# Editing a minibinder against a bacterial MarR family protein

The target is a bacterial MarR family protein.

Target sequence: MREYRFDGNFLYYVRLLKRRYEDCLIAAAKRCNLTLPEADVLCFLRENPEFDTARDVAMYRDVSRAYVSKAVEALVARGYLEIRRDEGDRRFQHLSISERAAEPAEILHEAQHAFYRDVTENLADAEVAELLRLIGKCAKRLEQGRPHRVPAHTGGRKQGF

Starting binder: MTEEDIEELKEFPFSSKESFEIYFYMLFDDKYDEYLEKKEENGEEPDEEFDKLLDKALSELESLIDDYLKDPGKADELAESMSEFFKENFGVD

Predicted starting complex, target first:
Amino acid sequence: MREYRFDGNFLYYVRLLKRRYEDCLIAAAKRCNLTLPEADVLCFLRENPEFDTARDVAMYRDVSRAYVSKAVEALVARGYLEIRRDEGDRRFQHLSISERAAEPAEILHEAQHAFYRDVTENLADAEVAELLRLIGKCAKRLEQGRPHRVPAHTGGRKQGF
Amino acid sequence: MTEEDIEELKEFPFSSKESFEIYFYMLFDDKYDEYLEKKEENGEEPDEEFDKLLDKALSELESLIDDYLKDPGKADELAESMSEFFKENFGVD
Repeated sequence: MREYRFDGNFLYYVRLLKRRYEDCLIAAAKRCNLTLPEADVLCFLRENPEFDTARDVAMYRDVSRAYVSKAVEALVARGYLEIRRDEGDRRFQHLSISERAAEPAEILHEAQHAFYRDVTENLADAEVAELLRLIGKCAKRLEQGRPHRVPAHTGGRKQGF
Repeated sequence: MTEEDIEELKEFPFSSKESFEIYFYMLFDDKYDEYLEKKEENGEEPDEEFDKLLDKALSELESLIDDYLKDPGKADELAESMSEFFKENFGVD
């Protein structure tokens, strides 16, 4: 039986991946005259069509309501996003990427996927799939055990249960 | 509302009513969930629907929101009234 341990560098590796992803996205966002928050919103909505509310973006990117709201405002003002409200339930403000945003959304998508390809260059496709599966199991465990009291500035959001 | 929420209103003022409403809906929805959780814990049903409470909030806060959008220096006054609304109507901070 083999023992597997986290080494002392685990948190460094997590931060390195996050930092390098953000650097990549910032560079692509500059080419489109977008801020990082605006690029984040477009990337999220393109990759996650089933989660199309501002609240979903704030939750799954773990960012503040003001961060998302201001990014959405800027994107709507440029004609890159449209907001649609459910007729029977005003709690949900649905966001959709407009045709005018097609080119910037594609540039950001390509940059994001170029980063994914670079990071996984030395992994087989099966290894990538297993990595994502295992990370998902850990994340789900943390969500189940996480207290719903975040520091006093935010409330927790229930997810699909 | 938290001190961080209030400081965010002061540092990053909203440039349009649409942007503020996006922010407000997310905050309001979070507070409504807390209200529902309290009702469930007590074995009670909520007194009023989301849409009715939202309309009440927007009606009561309309002039303060408009003032804040014209003058972000009014962020503290708006935040105090928002917090009072949540405490009075949802029983939450």

Every structure and binding outcome here is predicted by computation rather than measured.

## E18D

Is E18D expected to raise or lower affinity?

Prediction: Neither. The binder's Glu18, in helix 2, has no steady contact with the target. The shorter Asp sits near the target's Glu73, pairing like charges, but at no apparent cost. The starting design remains the best so far.

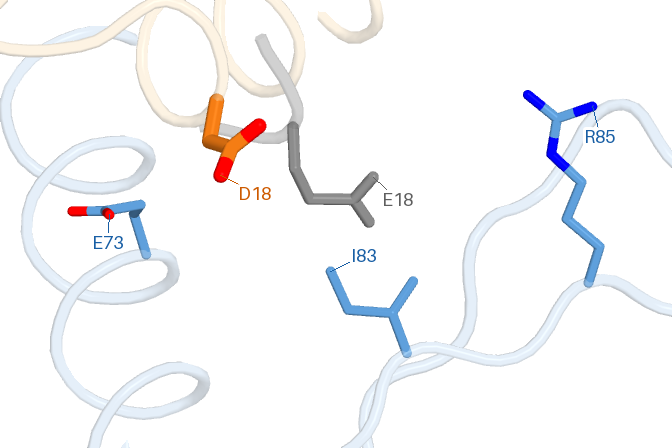
E18D near the target's Glu73, Ile83 and Arg85, with the old side chain in gray, the new one in orange and target residues in blue. Here and below, any dashes link polar atoms that lie close in one sampled model; some don't hold up in repeat predictions, and the text doesn't count them.

## M26D

Is M26D likely to hurt the interaction with the target?

Prediction: Yes, badly. The binder's Met26, in helix 2, nestles against the target's Ala54, Arg55, Arg65 and Val68. Asp forms salt bridges with both arginines but gives up Ala54 and Val68, and the binder's Ser16 loses its hydrogen bond to the target's Glu73. Charge pairing seems a poor substitute for nonpolar packing here, so Met stays.

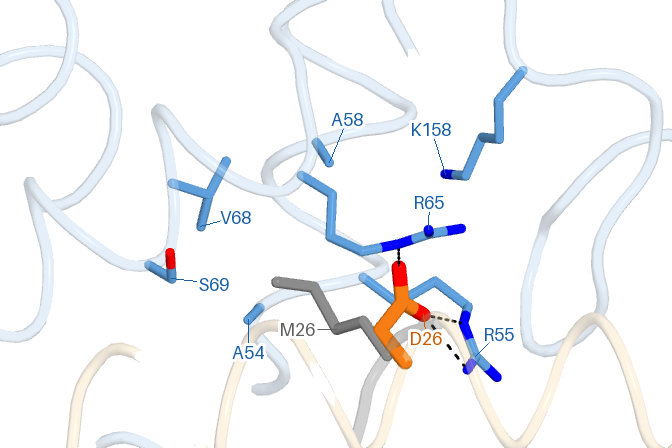
M26D among the target's Ala54, Arg55, Arg65 and Val68.

## Y32V

Does Y32V weaken binding?

Prediction: Yes, it does. The binder's Tyr32, in helix 2, lies against the target's Arg91, which the smaller Val only grazes. The pose shifts, bringing the binder's Phe28, Leu54 and Leu58 against the target's Arg90–Arg91 loop but breaking the salt bridge between binder Asp33 and target Arg91, along with contacts at target Lys70. The broad ring probably helps seat the binder, and it is retained.

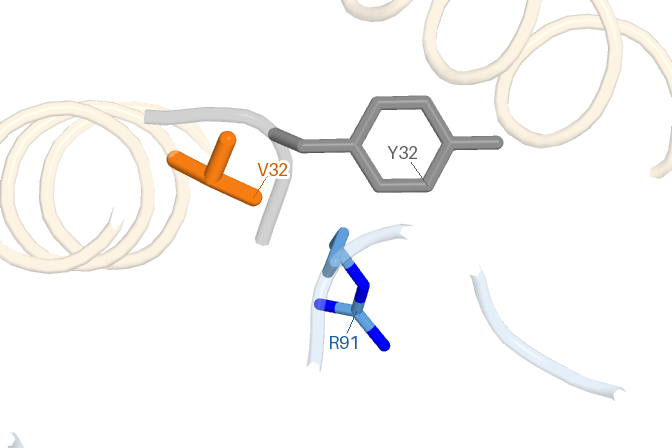
Y32V beside the target's Arg91.

## E18R

Should we expect E18R to enhance or reduce affinity?

Prediction: It should enhance it. Where the binder's Glu18 made no lasting contact, Arg rests against the target's Glu73, although the binder's Ser16 and Ser19 lose their hydrogen bonds to that residue. A long, positive side chain plausibly suits this acidic neighbor better than Glu or Asp, even without a salt bridge. This variant becomes the best design so far, and E18R carries forward.

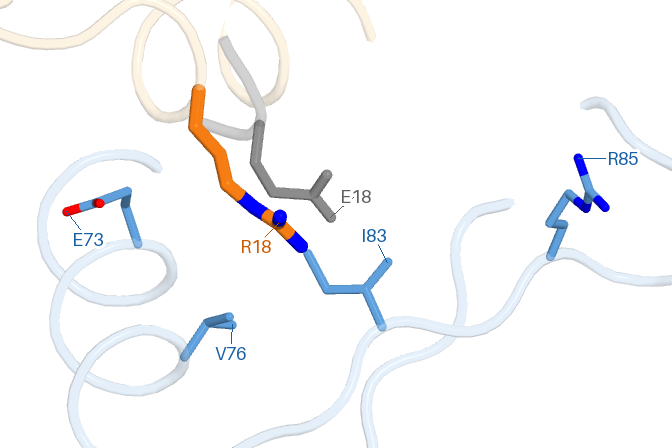
E18R with the target's Glu73, Val76, Ile83 and Arg85.

## P13E

Would P13E be likely to harm the interaction?

Prediction: No, it probably stays the same. Pro13, in the binder's loop before helix 2, just brushes the target's Lys70, and Glu finds no steady partner. The binder's Phe12 loses its backbone hydrogen bond to Lys70 and Phe14 slips off that residue, but Phe12 now leans on the target's Ala66 and Lys70. These changes may cancel out. Pro stays.

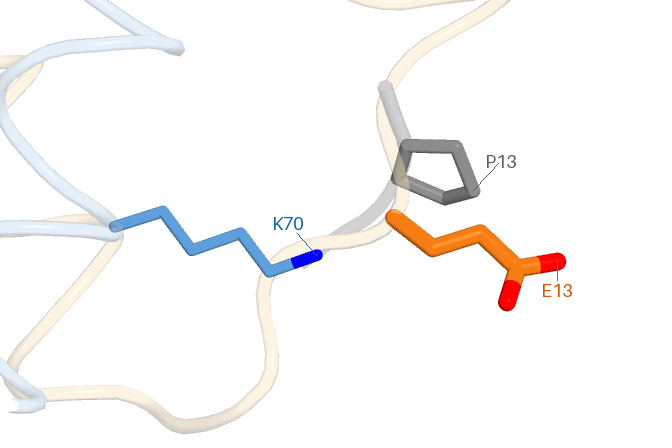
P13E near the target's Lys70.

## P13Y

Does P13Y make binding weaker?

Prediction: Yes. Tyr also fails to engage the target, and the binder loop again loses its hydrogen bond to the target's Lys70. This time binder Phe14 leaves both Ala66 and Lys70 on the target, while binder Phe12 picks up only Ala66. That poorer exchange may explain the difference from Glu, despite binder Arg18 gaining a salt bridge to target Glu73 and contact with Val76. The edit is dropped.

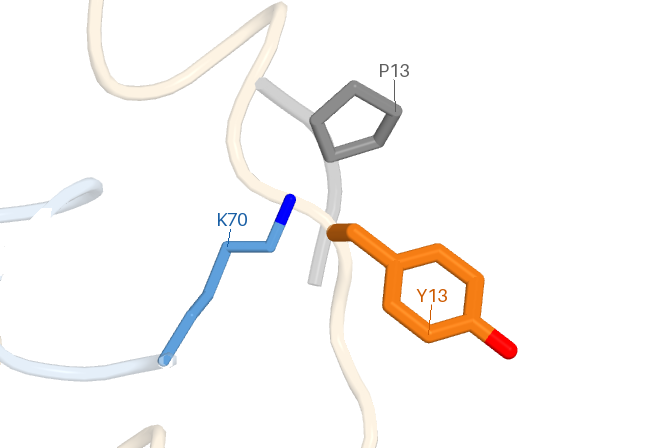
P13Y near the target's Lys70.

## M26Y

Is M26Y expected to increase or decrease affinity?

Prediction: It should decrease it sharply. In the best design so far, binder Met26 touches the target's Ala54, Arg55, Arg65, Val68 and Ser69. Tyr reaches Ala58 but loses Val68 and Ser69. Elsewhere, binder Asp51 lets go of target Arg90, and binder Asp29 packs less against target Arg55. Both Asp and Tyr miss Val68, suggesting that this pocket needs a flexible, nonpolar chain. Met is kept.

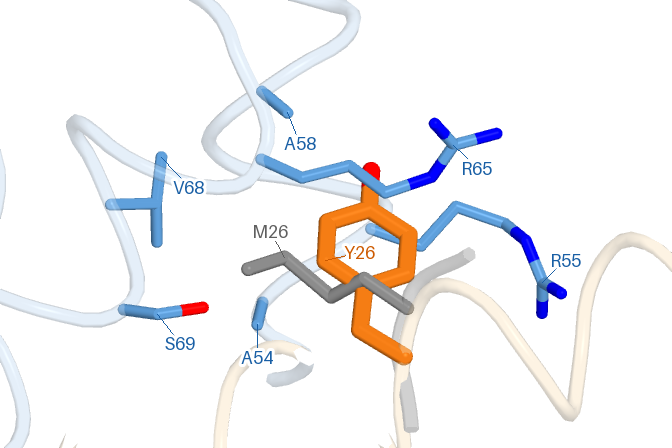
M26Y among the target's Ala54, Arg55, Ala58, Arg65, Val68 and Ser69.

## E8K

Is E8K likely to be bad for the interaction?

Prediction: Yes, it likely hurts. The binder's Glu8, in helix 1, lightly touches the target's Ser64, Arg65 and Ala66. Lys settles against Ala66, while binder Met26 loses target Ser69 and binder Tyr25 gains a hydrogen bond to the backbone of target Phe92. Placing a positive charge near Arg65 may be the problem. Glu stays.

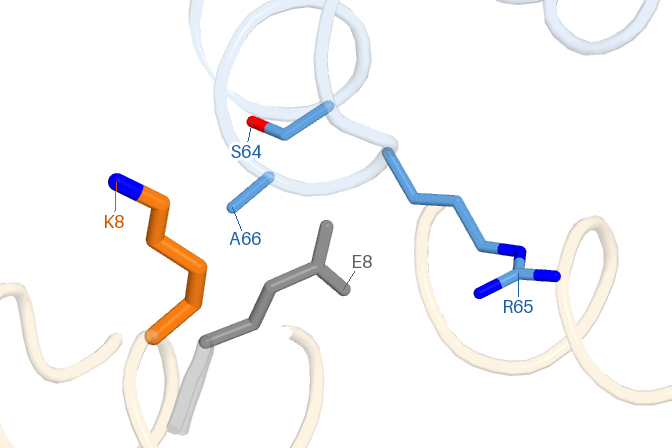
E8K beside the target's Ser64, Arg65 and Ala66.

## F12Y

Does F12Y loosen the binder's hold?

Prediction: No, binding looks unaffected. The binder's loop residue Phe12 makes a backbone hydrogen bond with the target's Lys70, and Tyr preserves it, presumably because the added hydroxyl plays no part. A new salt bridge between binder Asp30 and target Arg149 brings no clear benefit. The edit is not adopted.

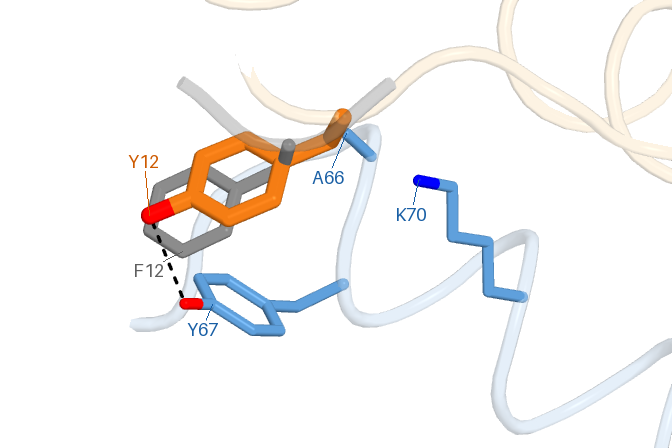
F12Y with the target's Ala66, Tyr67 and Lys70.

## D29S

Is D29S expected to help or hinder affinity?

Prediction: It should help. The binder's Asp29, in helix 2, forms salt bridges with the target's Arg55 and Arg91. Ser sacrifices these but still touches both residues and hydrogen-bonds to the Arg91 backbone. New packing appears between binder Tyr25 and target Arg85, binder Asp33 and target Arg91, and binder Phe50 and target Arg90. The smaller side chain may let the surfaces fit more closely. D29S joins E18R in the best design so far.

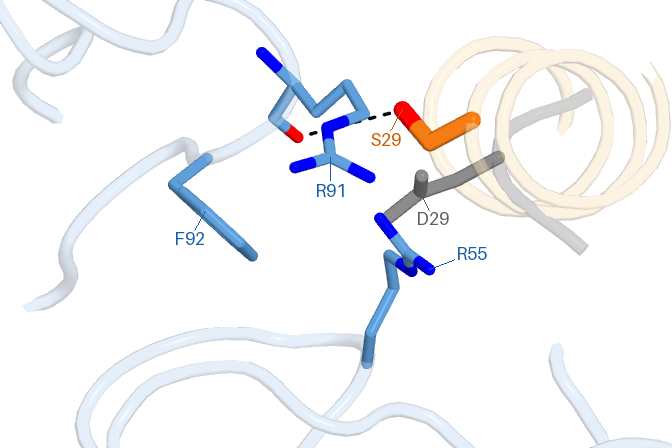
D29S beside the target's Arg55, Arg91 and Phe92.

## E4K

Is E4K likely to damage the interaction?

Prediction: No, little should change. Neither Glu nor Lys at binder position 4, in helix 1, makes steady contact with the target, which probably explains why reversing the charge is tolerated. Glu is retained.

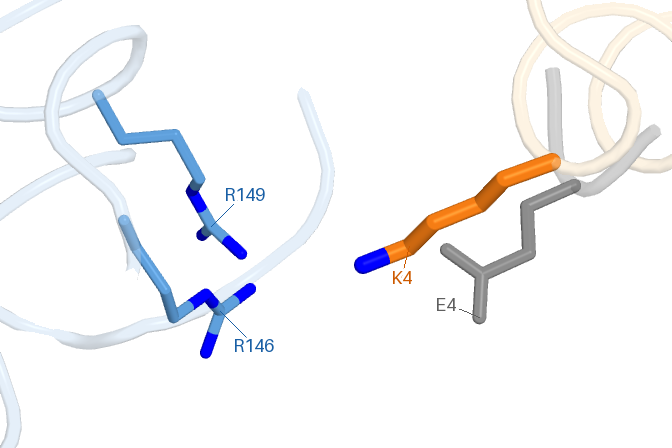
E4K with the target's Arg146 and Arg149.

## L36D

Does L36D weaken binding?

Prediction: No, it looks unchanged. The binder's Leu36, in helix 2, only skims the target's Arg91, and so does Asp. The new negative charge forms no salt bridge, apparently sitting too far toward the edge of the interface to matter. Leu stays.

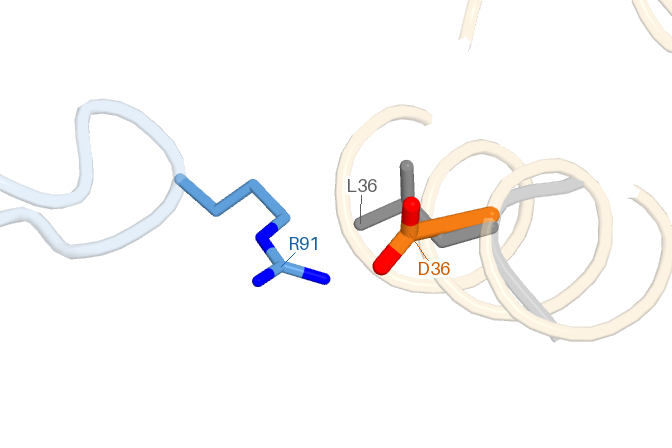
L36D near the target's Arg91, with the old binder laid onto the new pose.

## D30E

Should we expect higher or lower affinity from D30E?

Prediction: Neither. The binder's Asp30, in helix 2, forms salt bridges with the target's Arg55 and Arg65, whereas the longer Glu keeps only Arg65. Meanwhile binder Glu8 gains a salt bridge to Arg65, and binder Ser29 switches its hydrogen bond from the target's Arg91 backbone to Arg55. The polar network seems to rearrange without net gain, and Asp is kept.

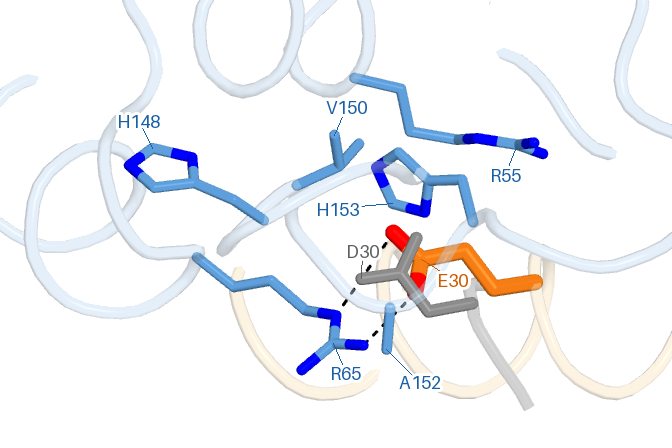
D30E with nearby target residues, including Arg55 and Arg65.

## D51P

Is D51P likely to hurt the interaction?

Prediction: Yes, it probably does. The binder's Asp51, in helix 3, both touches the target's Arg90 and forms a salt bridge with it. Pro keeps the contact but has no charge to offer. The lost bridge is a plausible cause, and proline may also strain the helix. The edit is set aside.

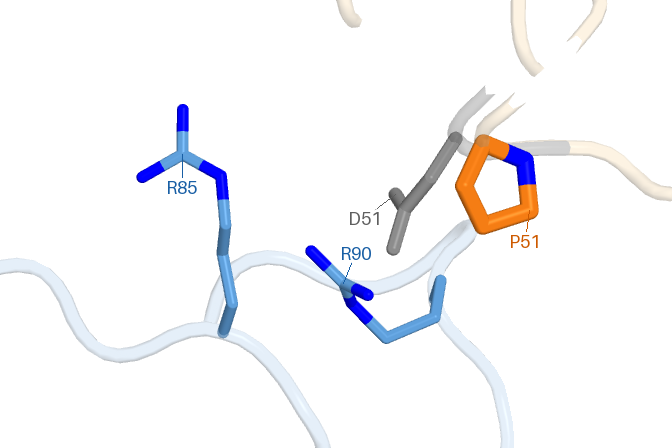
D51P with the target's Arg85 and Arg90.

## S15D

Does S15D reduce binding strength?

Prediction: No, it appears unaffected. Ser15 sits in the binder's loop before helix 2 with no steady target contact. Asp makes none either, so its charge presumably has little to act on. Ser stays.

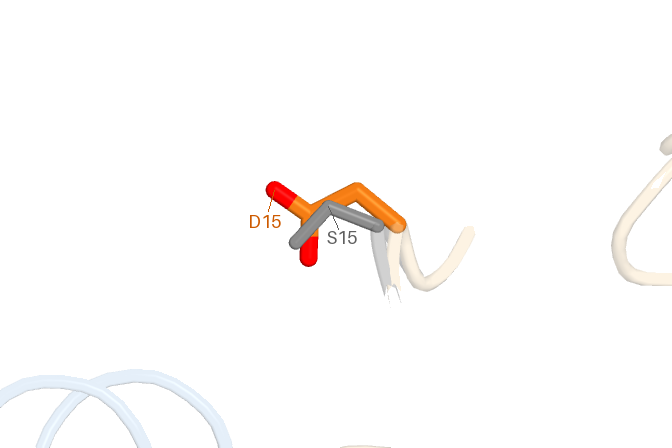
S15D, with no target residue close enough to be drawn.

## What this target wants from a binder

The best design overall is E18R/D29S. It is predicted to bind better than the starting design, with a confidently modelled interface.

Final binder: MTEEDIEELKEFPFSSKRSFEIYFYMLFSDKYDEYLEKKEENGEEPDEEFDKLLDKALSELESLIDDYLKDPGKADELAESMSEFFKENFGVD

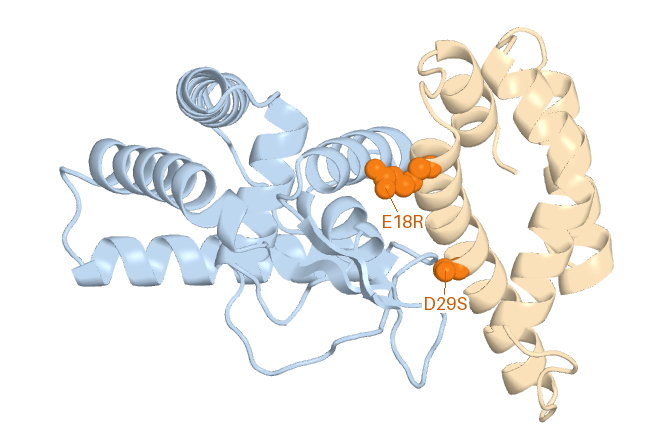
The final complex, with the target in pale blue, the binder in pale orange and the side chains that differ from the start as orange spheres.

The predictions favor an interface built on the binder's helix 2. At its center, flexible, nonpolar Met26 fits among the target's Ala54, Arg55, Arg65, Val68 and Ser69. They also favor a long, positive Arg at binder position 18 facing target Glu73, a small, polar Ser at 29, and an aromatic Tyr at 32 against target Arg91. The binder's Phe14, Ile22, Tyr23, Tyr25, Leu27 and Phe50 add packing in the model, though none was varied.

Acidic side chains suit this arginine-rich surface in particular places: Glu8 near target Arg65, Asp or Glu at 30, and Asp51 against target Arg90. The binder's untested Asp5 and Asp33 supply further salt bridges. Yet Asp is less favored than Met at 26 or Ser at 29, so a salt bridge appears not to be worth a poorer fit.

The edits tried at binder positions 4, 12, 15 and 36 make little predicted difference. The changes to avoid, according to the predictions, are above all Asp or Tyr at 26, followed by Lys at 8, Tyr at 13, Val at 32 and Pro at 51.